# Side-chain replacements in a minibinder for Bacteroides dihydrofolate reductase

The target is dihydrofolate reductase from Bacteroides, the enzyme that reduces dihydrofolate to tetrahydrofolate. Its site for the binder centres on a loop rich in aromatic residues and prolines, flanked by helices bearing charged side chains.

Target sequence: MAKVKVVMAVTLDGFLPKENEHLMQWLKNDNRGFPRWRDGCTYPLFPHYPLLDLICQKNRESDSFIYLAEILDEETAELLRGLSLYKLVDEMIVYQVPVSYGTGFNLKNHFQPDNWMLCKIKSFRNNICCMRYKRVPDGKTL

Starting minibinder, 72 residues: NSDIEILGDAALEVKPEILKASWKVLRKTGDFEKAEREAERILEKKAYLMTEEERKAVKRLVERFFDFARAQ

In silico complex, binder last:
Amino acid sequence: MAKVKVVMAVTLDGFLPKENEHLMQWLKNDNRGFPRWRDGCTYPLFPHYPLLDLICQKNRESDSFIYLAEILDEETAELLRGLSLYKLVDEMIVYQVPVSYGTGFNLKNHFQPDNWMLCKIKSFRNNICCMRYKRVPDGKTL
Amino acid sequence: NSDIEILGDAALEVKPEILKASWKVLRKTGDFEKAEREAERILEKKAYLMTEEERKAVKRLVERFFDFARAQ
């Protein structure tokens, strides 16, 4: 079964970092940020991608096939909402940006209740942390 | 989608090879025509691993991804 990966950045308090956030330039351009995952995927998922087609393709394709969704703005956040609704995400890659916004575009509404297992964590000198979570299958406990 | 369902094991492995290579070209150049030429090159190189029906199905699946990518 093909793998669906999501990569995103969030503030300490769950907001989508603004494009002018200086650490977003590092995330977008450094090979330790989003480019790492972009370079490793088979094909990207674009906004408005037909999710019923993804379900069919995912079931037929091998584990070596990796779809990547990059969550960068409100439009790509809707892709996350759809992927979450159908429980299609196999791995969530979260870059935590070390700021608190208090208000803004909150990503919490783009998830469904689910369980995730932390598989790897890495911190960087710029105080960004990258956390990799794999989805826990339904009916299994942590 | 009947095209993915008719693919045997060899064609199922050729498809991700094509898409990965095409995506690499598109990512590096921003040029859809160059990425499509790379897809065609691999499809021709690997045609011996597939039936005519499978080759046409792989070609249609690859063309669909490009059509969607252009619409973004």

All structures and binding outcomes described here are computed predictions, and none comes from an experiment.

In the starting model, helix 3 of the binder lays F65, F68 and A69 against the target's aromatic loop, which includes Y43, F46, H48, Y49 and P50. Binder helix 1 stretches from target R60 and E61 to target R38 and D39. Both chains have an F65. Each mutant is made from, and compared with, the baseline, meaning the best design up to that point.

## N1D, P16Y and F65V

Combining N1D, P16Y and F65V lowers predicted affinity. In the baseline, binder N1 grazes target C56, P16 in helix 1 rests on target F65, and the binder's own F65 lies against target Y43, Y49 and Y67. The mutant cannot be placed reliably on the target. Crowding at position 16 and the loss of a ring at 65 are both plausible causes, but cannot be separated.

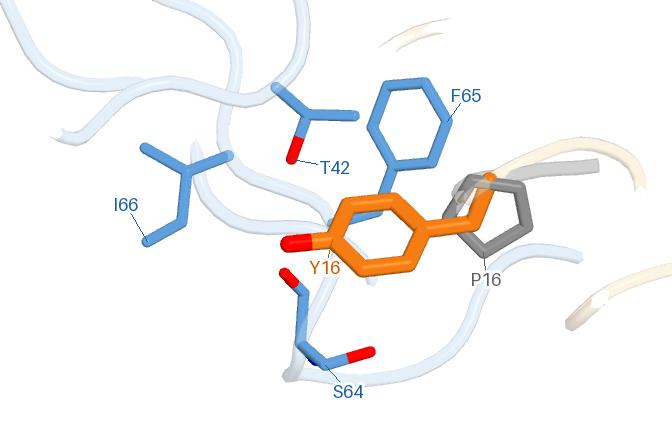
Binder P16Y overlaid on the earlier pose, with the old side chain in gray, the new one in orange and target T42, S64, F65 and I66 in blue. In every panel, a dashed line is a polar contact in that particular model; the description keeps to bonds found in a majority of the models.

## L12Y

With L12Y, predicted binding is essentially unchanged. This helix 1 leucine lies against target R60. Tyrosine keeps that contact, reaches target E61, and hydrogen bonds to both E61 and the backbone of target Q57, while the backbone of binder I4 gains a hydrogen bond to R60. The added contacts bring no evident benefit, so leucine stays.

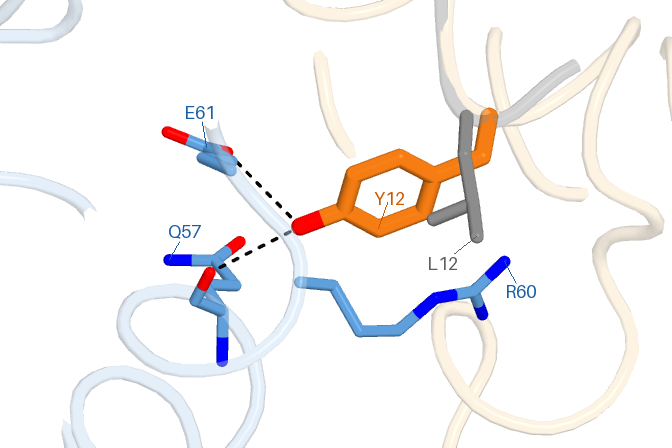
Binder L12Y beside target Q57, R60 and E61, with the old binder overlaid on the new pose.

## E5S, K15M and F66L

The mutant carrying E5S, K15M and F66L has weaker predicted binding. Binder E5 and F66 only skim the target in the baseline, whereas K15 forms a salt bridge with target E61. Methionine cannot supply that charge, which may explain the result, although three residues change together and the new pose is uncertain.

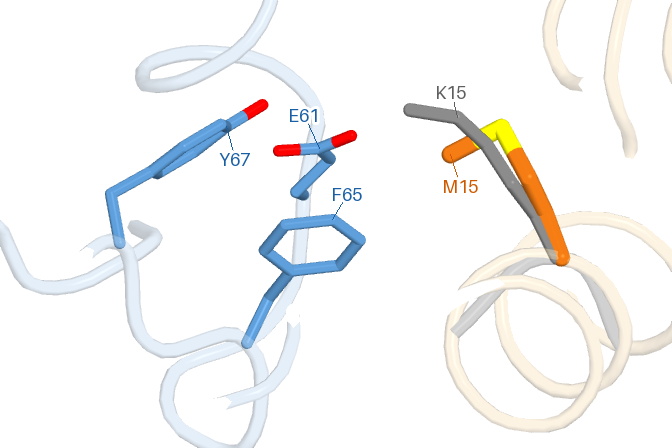
Binder K15M overlaid on the earlier pose, near target E61, F65 and Y67.

## L19R

L19R reduces predicted binding. The leucine, in helix 1, sits against the rings of target Y43 and F65, and no dependable pose emerges with arginine. A long, charged side chain is probably costly to bury in this nonpolar patch.

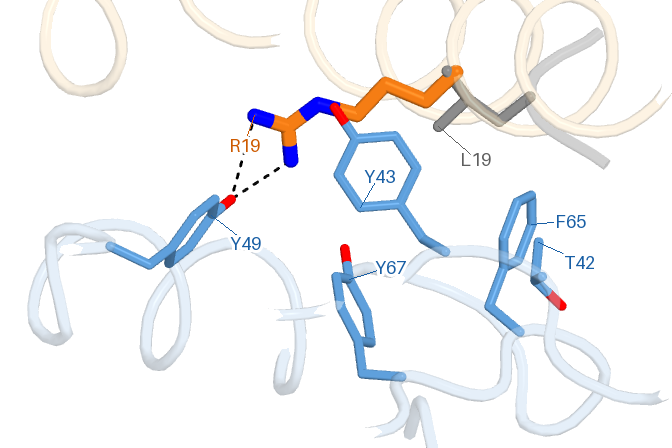
Binder L19R among target T42, Y43, Y49, F65 and Y67.

## R27L

Predicted affinity stays about the same with R27L. Binder R27, in helix 1, leans on target R38 and pairs with the carboxylate of target D39. Leucine cannot form that salt bridge, which suggests it contributes little here, though the mutant's placement is too uncertain for a firm conclusion. Arginine is retained.

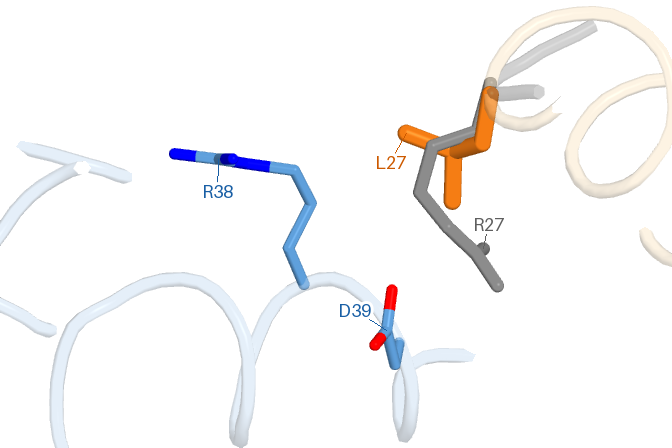
Binder R27L next to target R38 and D39.

## P16F, R27D and F68V

Together, P16F, R27D and F68V give lower predicted affinity. In the baseline, P16 meets target F65, R27 pairs with target D39, and F68 spans target F46, H48, Y49 and P50. The mutant has no trustworthy pose. Added bulk at 16, a negative charge facing D39 and a short side chain at 68 could each contribute.

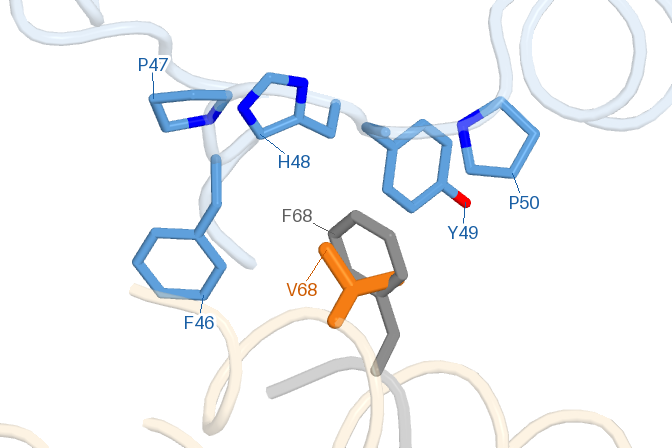
Binder F68V with target F46, P47, H48, Y49 and P50.

## I4E

Predicted binding is weaker after the replacement I4E. The isoleucine, in the binder's N-terminal loop, rests against target Q57 and R60. Glutamate might seem a natural partner for that arginine, but the model settles on no clear arrangement. Nonpolar contact with the stems of these side chains may matter more than charge pairing.

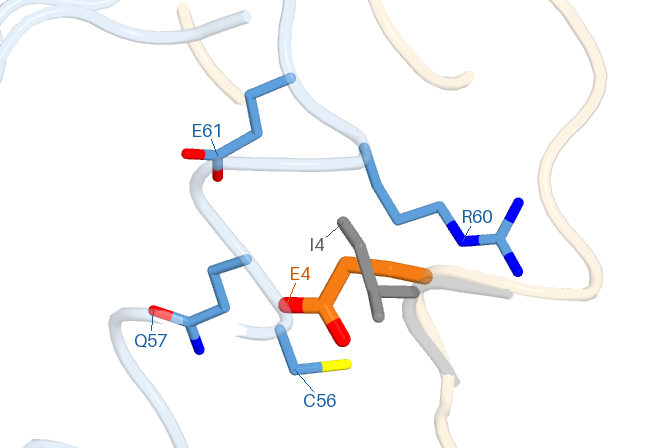
Binder I4E overlaid on the earlier pose, beside target C56, Q57, R60 and E61.

## L12I, L19E and F68Y

The combination of L12I, L19E and F68Y reduces predicted binding. The original residues contact target R60, the target Y43 and F65 patch, and the aromatic loop, respectively, and the new contacts cannot be assigned reliably. As with L19R, a charge at position 19 is a likely liability. The result does not tell how I12 or Y68 would fare alone.

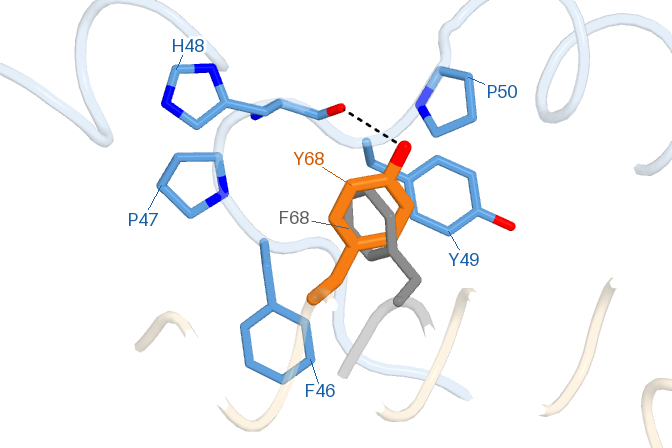
Binder F68Y against target F46, P47, H48, Y49 and P50.

## F68L

F68L raises predicted affinity and replaces the starting design as the baseline. From helix 3, leucine keeps the contacts that phenylalanine makes with target F46, H48 and Y49, and gives up the one with P50. The contacts alone do not explain the gain, though leucine may fit this part of the loop more comfortably in the current pose.

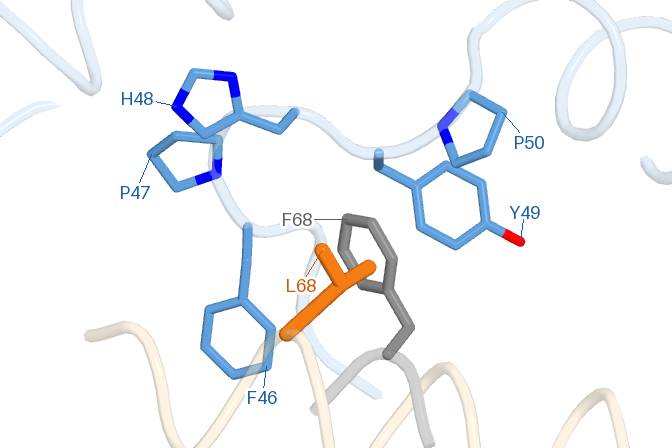
Binder F68L against target F46, P47, H48, Y49 and P50.

## P16A

Predicted binding is much stronger with P16A, which joins L68 in the baseline. Proline and alanine both rest on target F65, so no new partner at this position accounts for the gain. Proline lacks a backbone amide hydrogen and tends to distort a helix. Alanine probably regularises helix 1 while remaining small enough for the space.

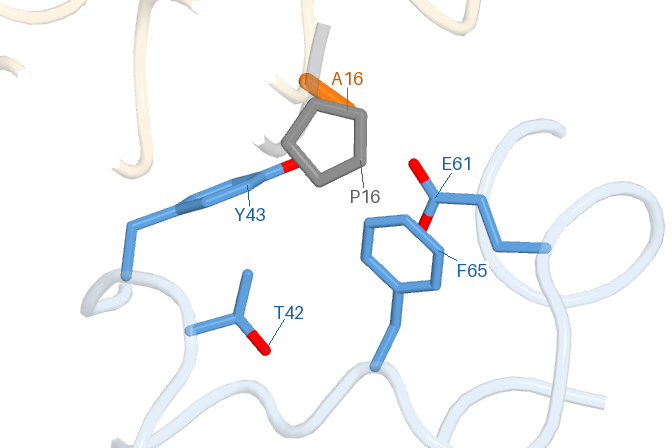
Binder P16A near target T42, Y43, E61 and F65.

## W23I

W23I makes predicted affinity far lower. The tryptophan in helix 1 covers target R38, C41, Y43 and P44, of which isoleucine reaches only P44. Binder L68 picks up target P50, but binder S2 and I4 lose contact with target D53, and binder D9 loses its salt bridge to target R60. The broad indole appears to be an anchor whose removal is felt along the interface.

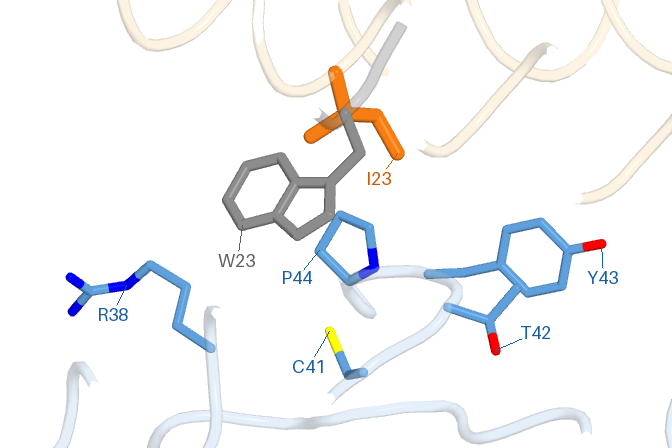
Binder W23I with target R38, C41, T42, Y43 and P44.

## D9M, R64K and L68I

With D9M, R64K and L68I, predicted binding is greatly reduced. M9 finds no stable partner in place of the salt bridge to target R60. K64 still pairs with target D53 but no longer touches P50, and I68 keeps target F46 and Y49 but loses H48. Binder S2 and I4 also part from D53, and binder K15 loses a hydrogen bond to target Y43. No single replacement can be held responsible.

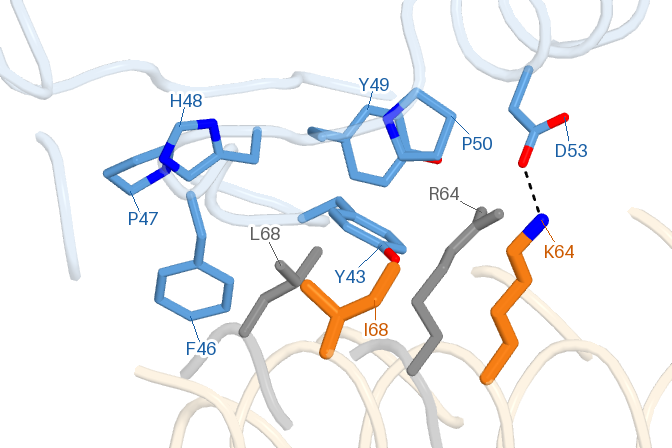
Binder L68I and R64K with target Y43, F46, H48, Y49, P50 and D53.

## L12A, K15F and L68R

Predicted binding is far weaker for the mutant with L12A, K15F and L68R. In the baseline, L12 touches target R60, K15 hydrogen bonds to target Y43 and Q57 and pairs with E61, and L68 sits on the aromatic loop. The mutant adopts no convincing pose. Removing the polar contacts at 15 and adding charge at 68 are both reasonable suspects.

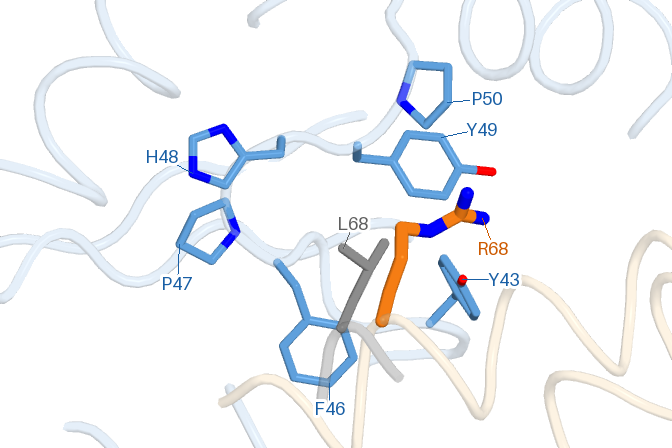
Binder L68R near target Y43, F46, P47, H48, Y49 and P50.

## F65L

The binder replacement F65L leaves predicted affinity about level and is not carried forward. Phenylalanine contacts target Y43, P44 and F46, whereas leucine meets target Y49 and P50. Binder L19 gains contact with target F65, while binder S2, I4 and K15 lose hydrogen bonds. Position 65 thus seems to tolerate a sizeable nonpolar side chain without a ring.

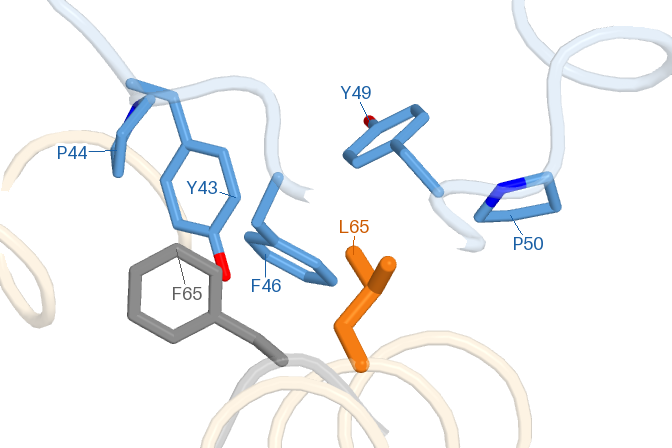
Binder F65L among target Y43, P44, F46, Y49 and P50.

## G8A, R27L and L68E

G8A, R27L and L68E jointly lower predicted affinity. Position 8 only brushes target R60 before and after. L27 keeps target R38 but loses D39, and E68 keeps target F46 and H48 but loses Y49. Since R27L alone is about neutral, albeit on an earlier baseline, the carboxylate against the aromatic loop is the likelier cause.

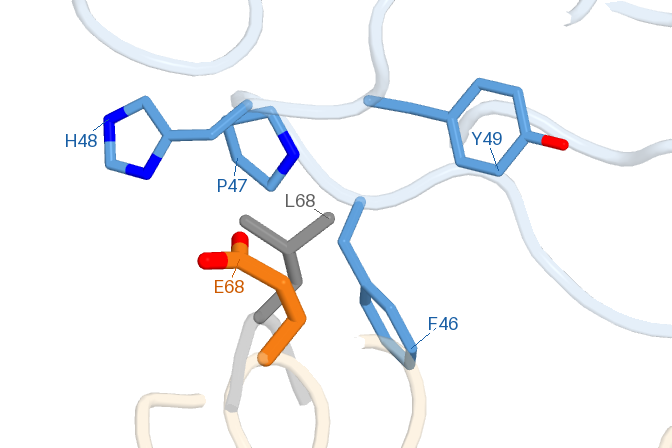
Binder L68E beside target F46, P47, H48 and Y49.

## E5Q, L12S and L68Y

Predicted binding is improved by E5Q, L12S and L68Y, and all three enter the baseline. The binder shifts on the target. Where L12 simply rests on target R60, S12 hydrogen bonds to target D53 and R60. Y68 lies on target P44, F46 and P47, leaving the H48 and Y49 contacts of leucine. Q5 has no lasting contact, whereas E5 grazes target C56.

In the new pose, binder K15 gains a hydrogen bond to target Y49 and a salt bridge to D53, and binder L61 reaches target F46. Binder S2 and I4 release D53, and I4 also leaves C56. The gain may come from this rearrangement as a whole, and cannot be assigned to one replacement from this mutant.

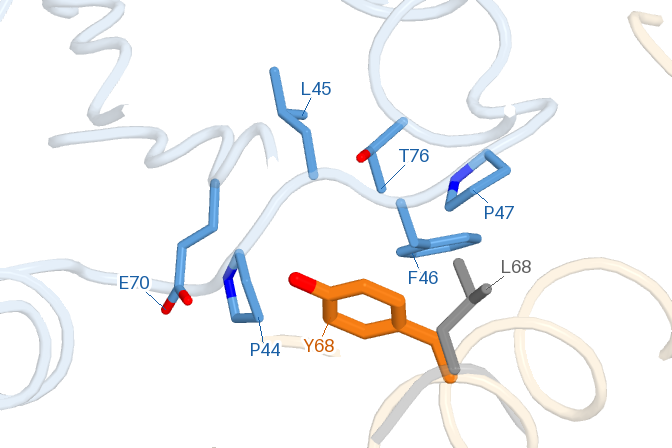
Binder L68Y with target P44, L45, F46, P47, E70 and T76, with the old binder overlaid on the new pose.

## S12Y

S12Y weakens predicted binding, so serine stays. Tyrosine trades the hydrogen bonds to target D53 and R60 for packing against target Q57, R60 and E61 and a hydrogen bond to E61. The pose moves again: binder S2 and I4 return to D53, while binder K15 loses its bonds to target Y49, D53 and Q57. Given that tyrosine and leucine perform alike in the starting design, the small, polar serine probably helps by permitting the pose in which K15 makes those bonds.

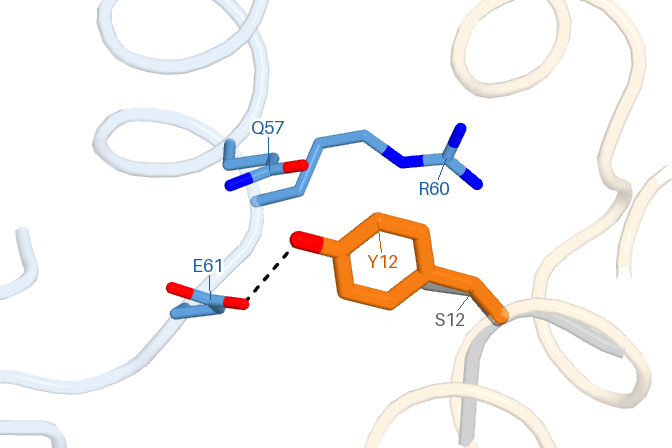
Binder S12Y beside target Q57, R60 and E61, with the old binder overlaid on the new pose.

## E5Q, L12S, P16A and F68Y in combination

The best design overall differs from the start by E5Q, L12S, P16A and F68Y. Its predicted affinity is far higher than that of the starting binder, and its interface is modelled with confidence.

Final sequence: NSDIQILGDAASEVKAEILKASWKVLRKTGDFEKAEREAERILEKKAYLMTEEERKAVKRLVERFFDYARAQ

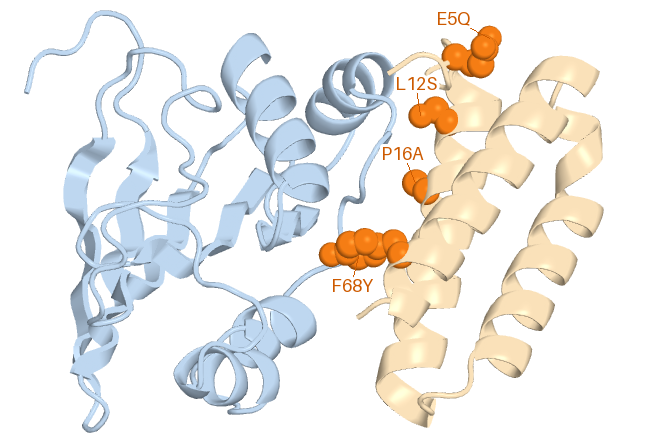
The whole final complex, with the target in pale blue, the binder in pale orange and the side chains that differ from the start as orange spheres.

The predictions favor a binder that covers the target's aromatic loop with uncharged side chains. On helix 1, this means a broad tryptophan at 23 over target R38, C41, Y43 and P44, a leucine at 19 against target Y43, and a small, helix-forming alanine at 16. On helix 3, binder L61, R64, F65 and Y68 gather around target F46, with arginine the charged exception. Leucine is tolerated at 65 and preferred to phenylalanine at 68 in the earlier pose, while tyrosine at 68 suits the shifted pose in the company of S12.

At the target's D53, Q57 and R60, the predictions favor complementary polar groups on the binder: aspartate at 9, serine at 12 and lysine at 15, of which only the serine is tested in isolation. They disfavor proline at 16, isoleucine in place of W23, arginine at 19, glutamate at 4 and tyrosine in place of S12. With less certainty, because the evidence comes from combined replacements, they also argue against a charge at 68, glutamate at 19, large rings at 16 and nonpolar residues at 9 or 15.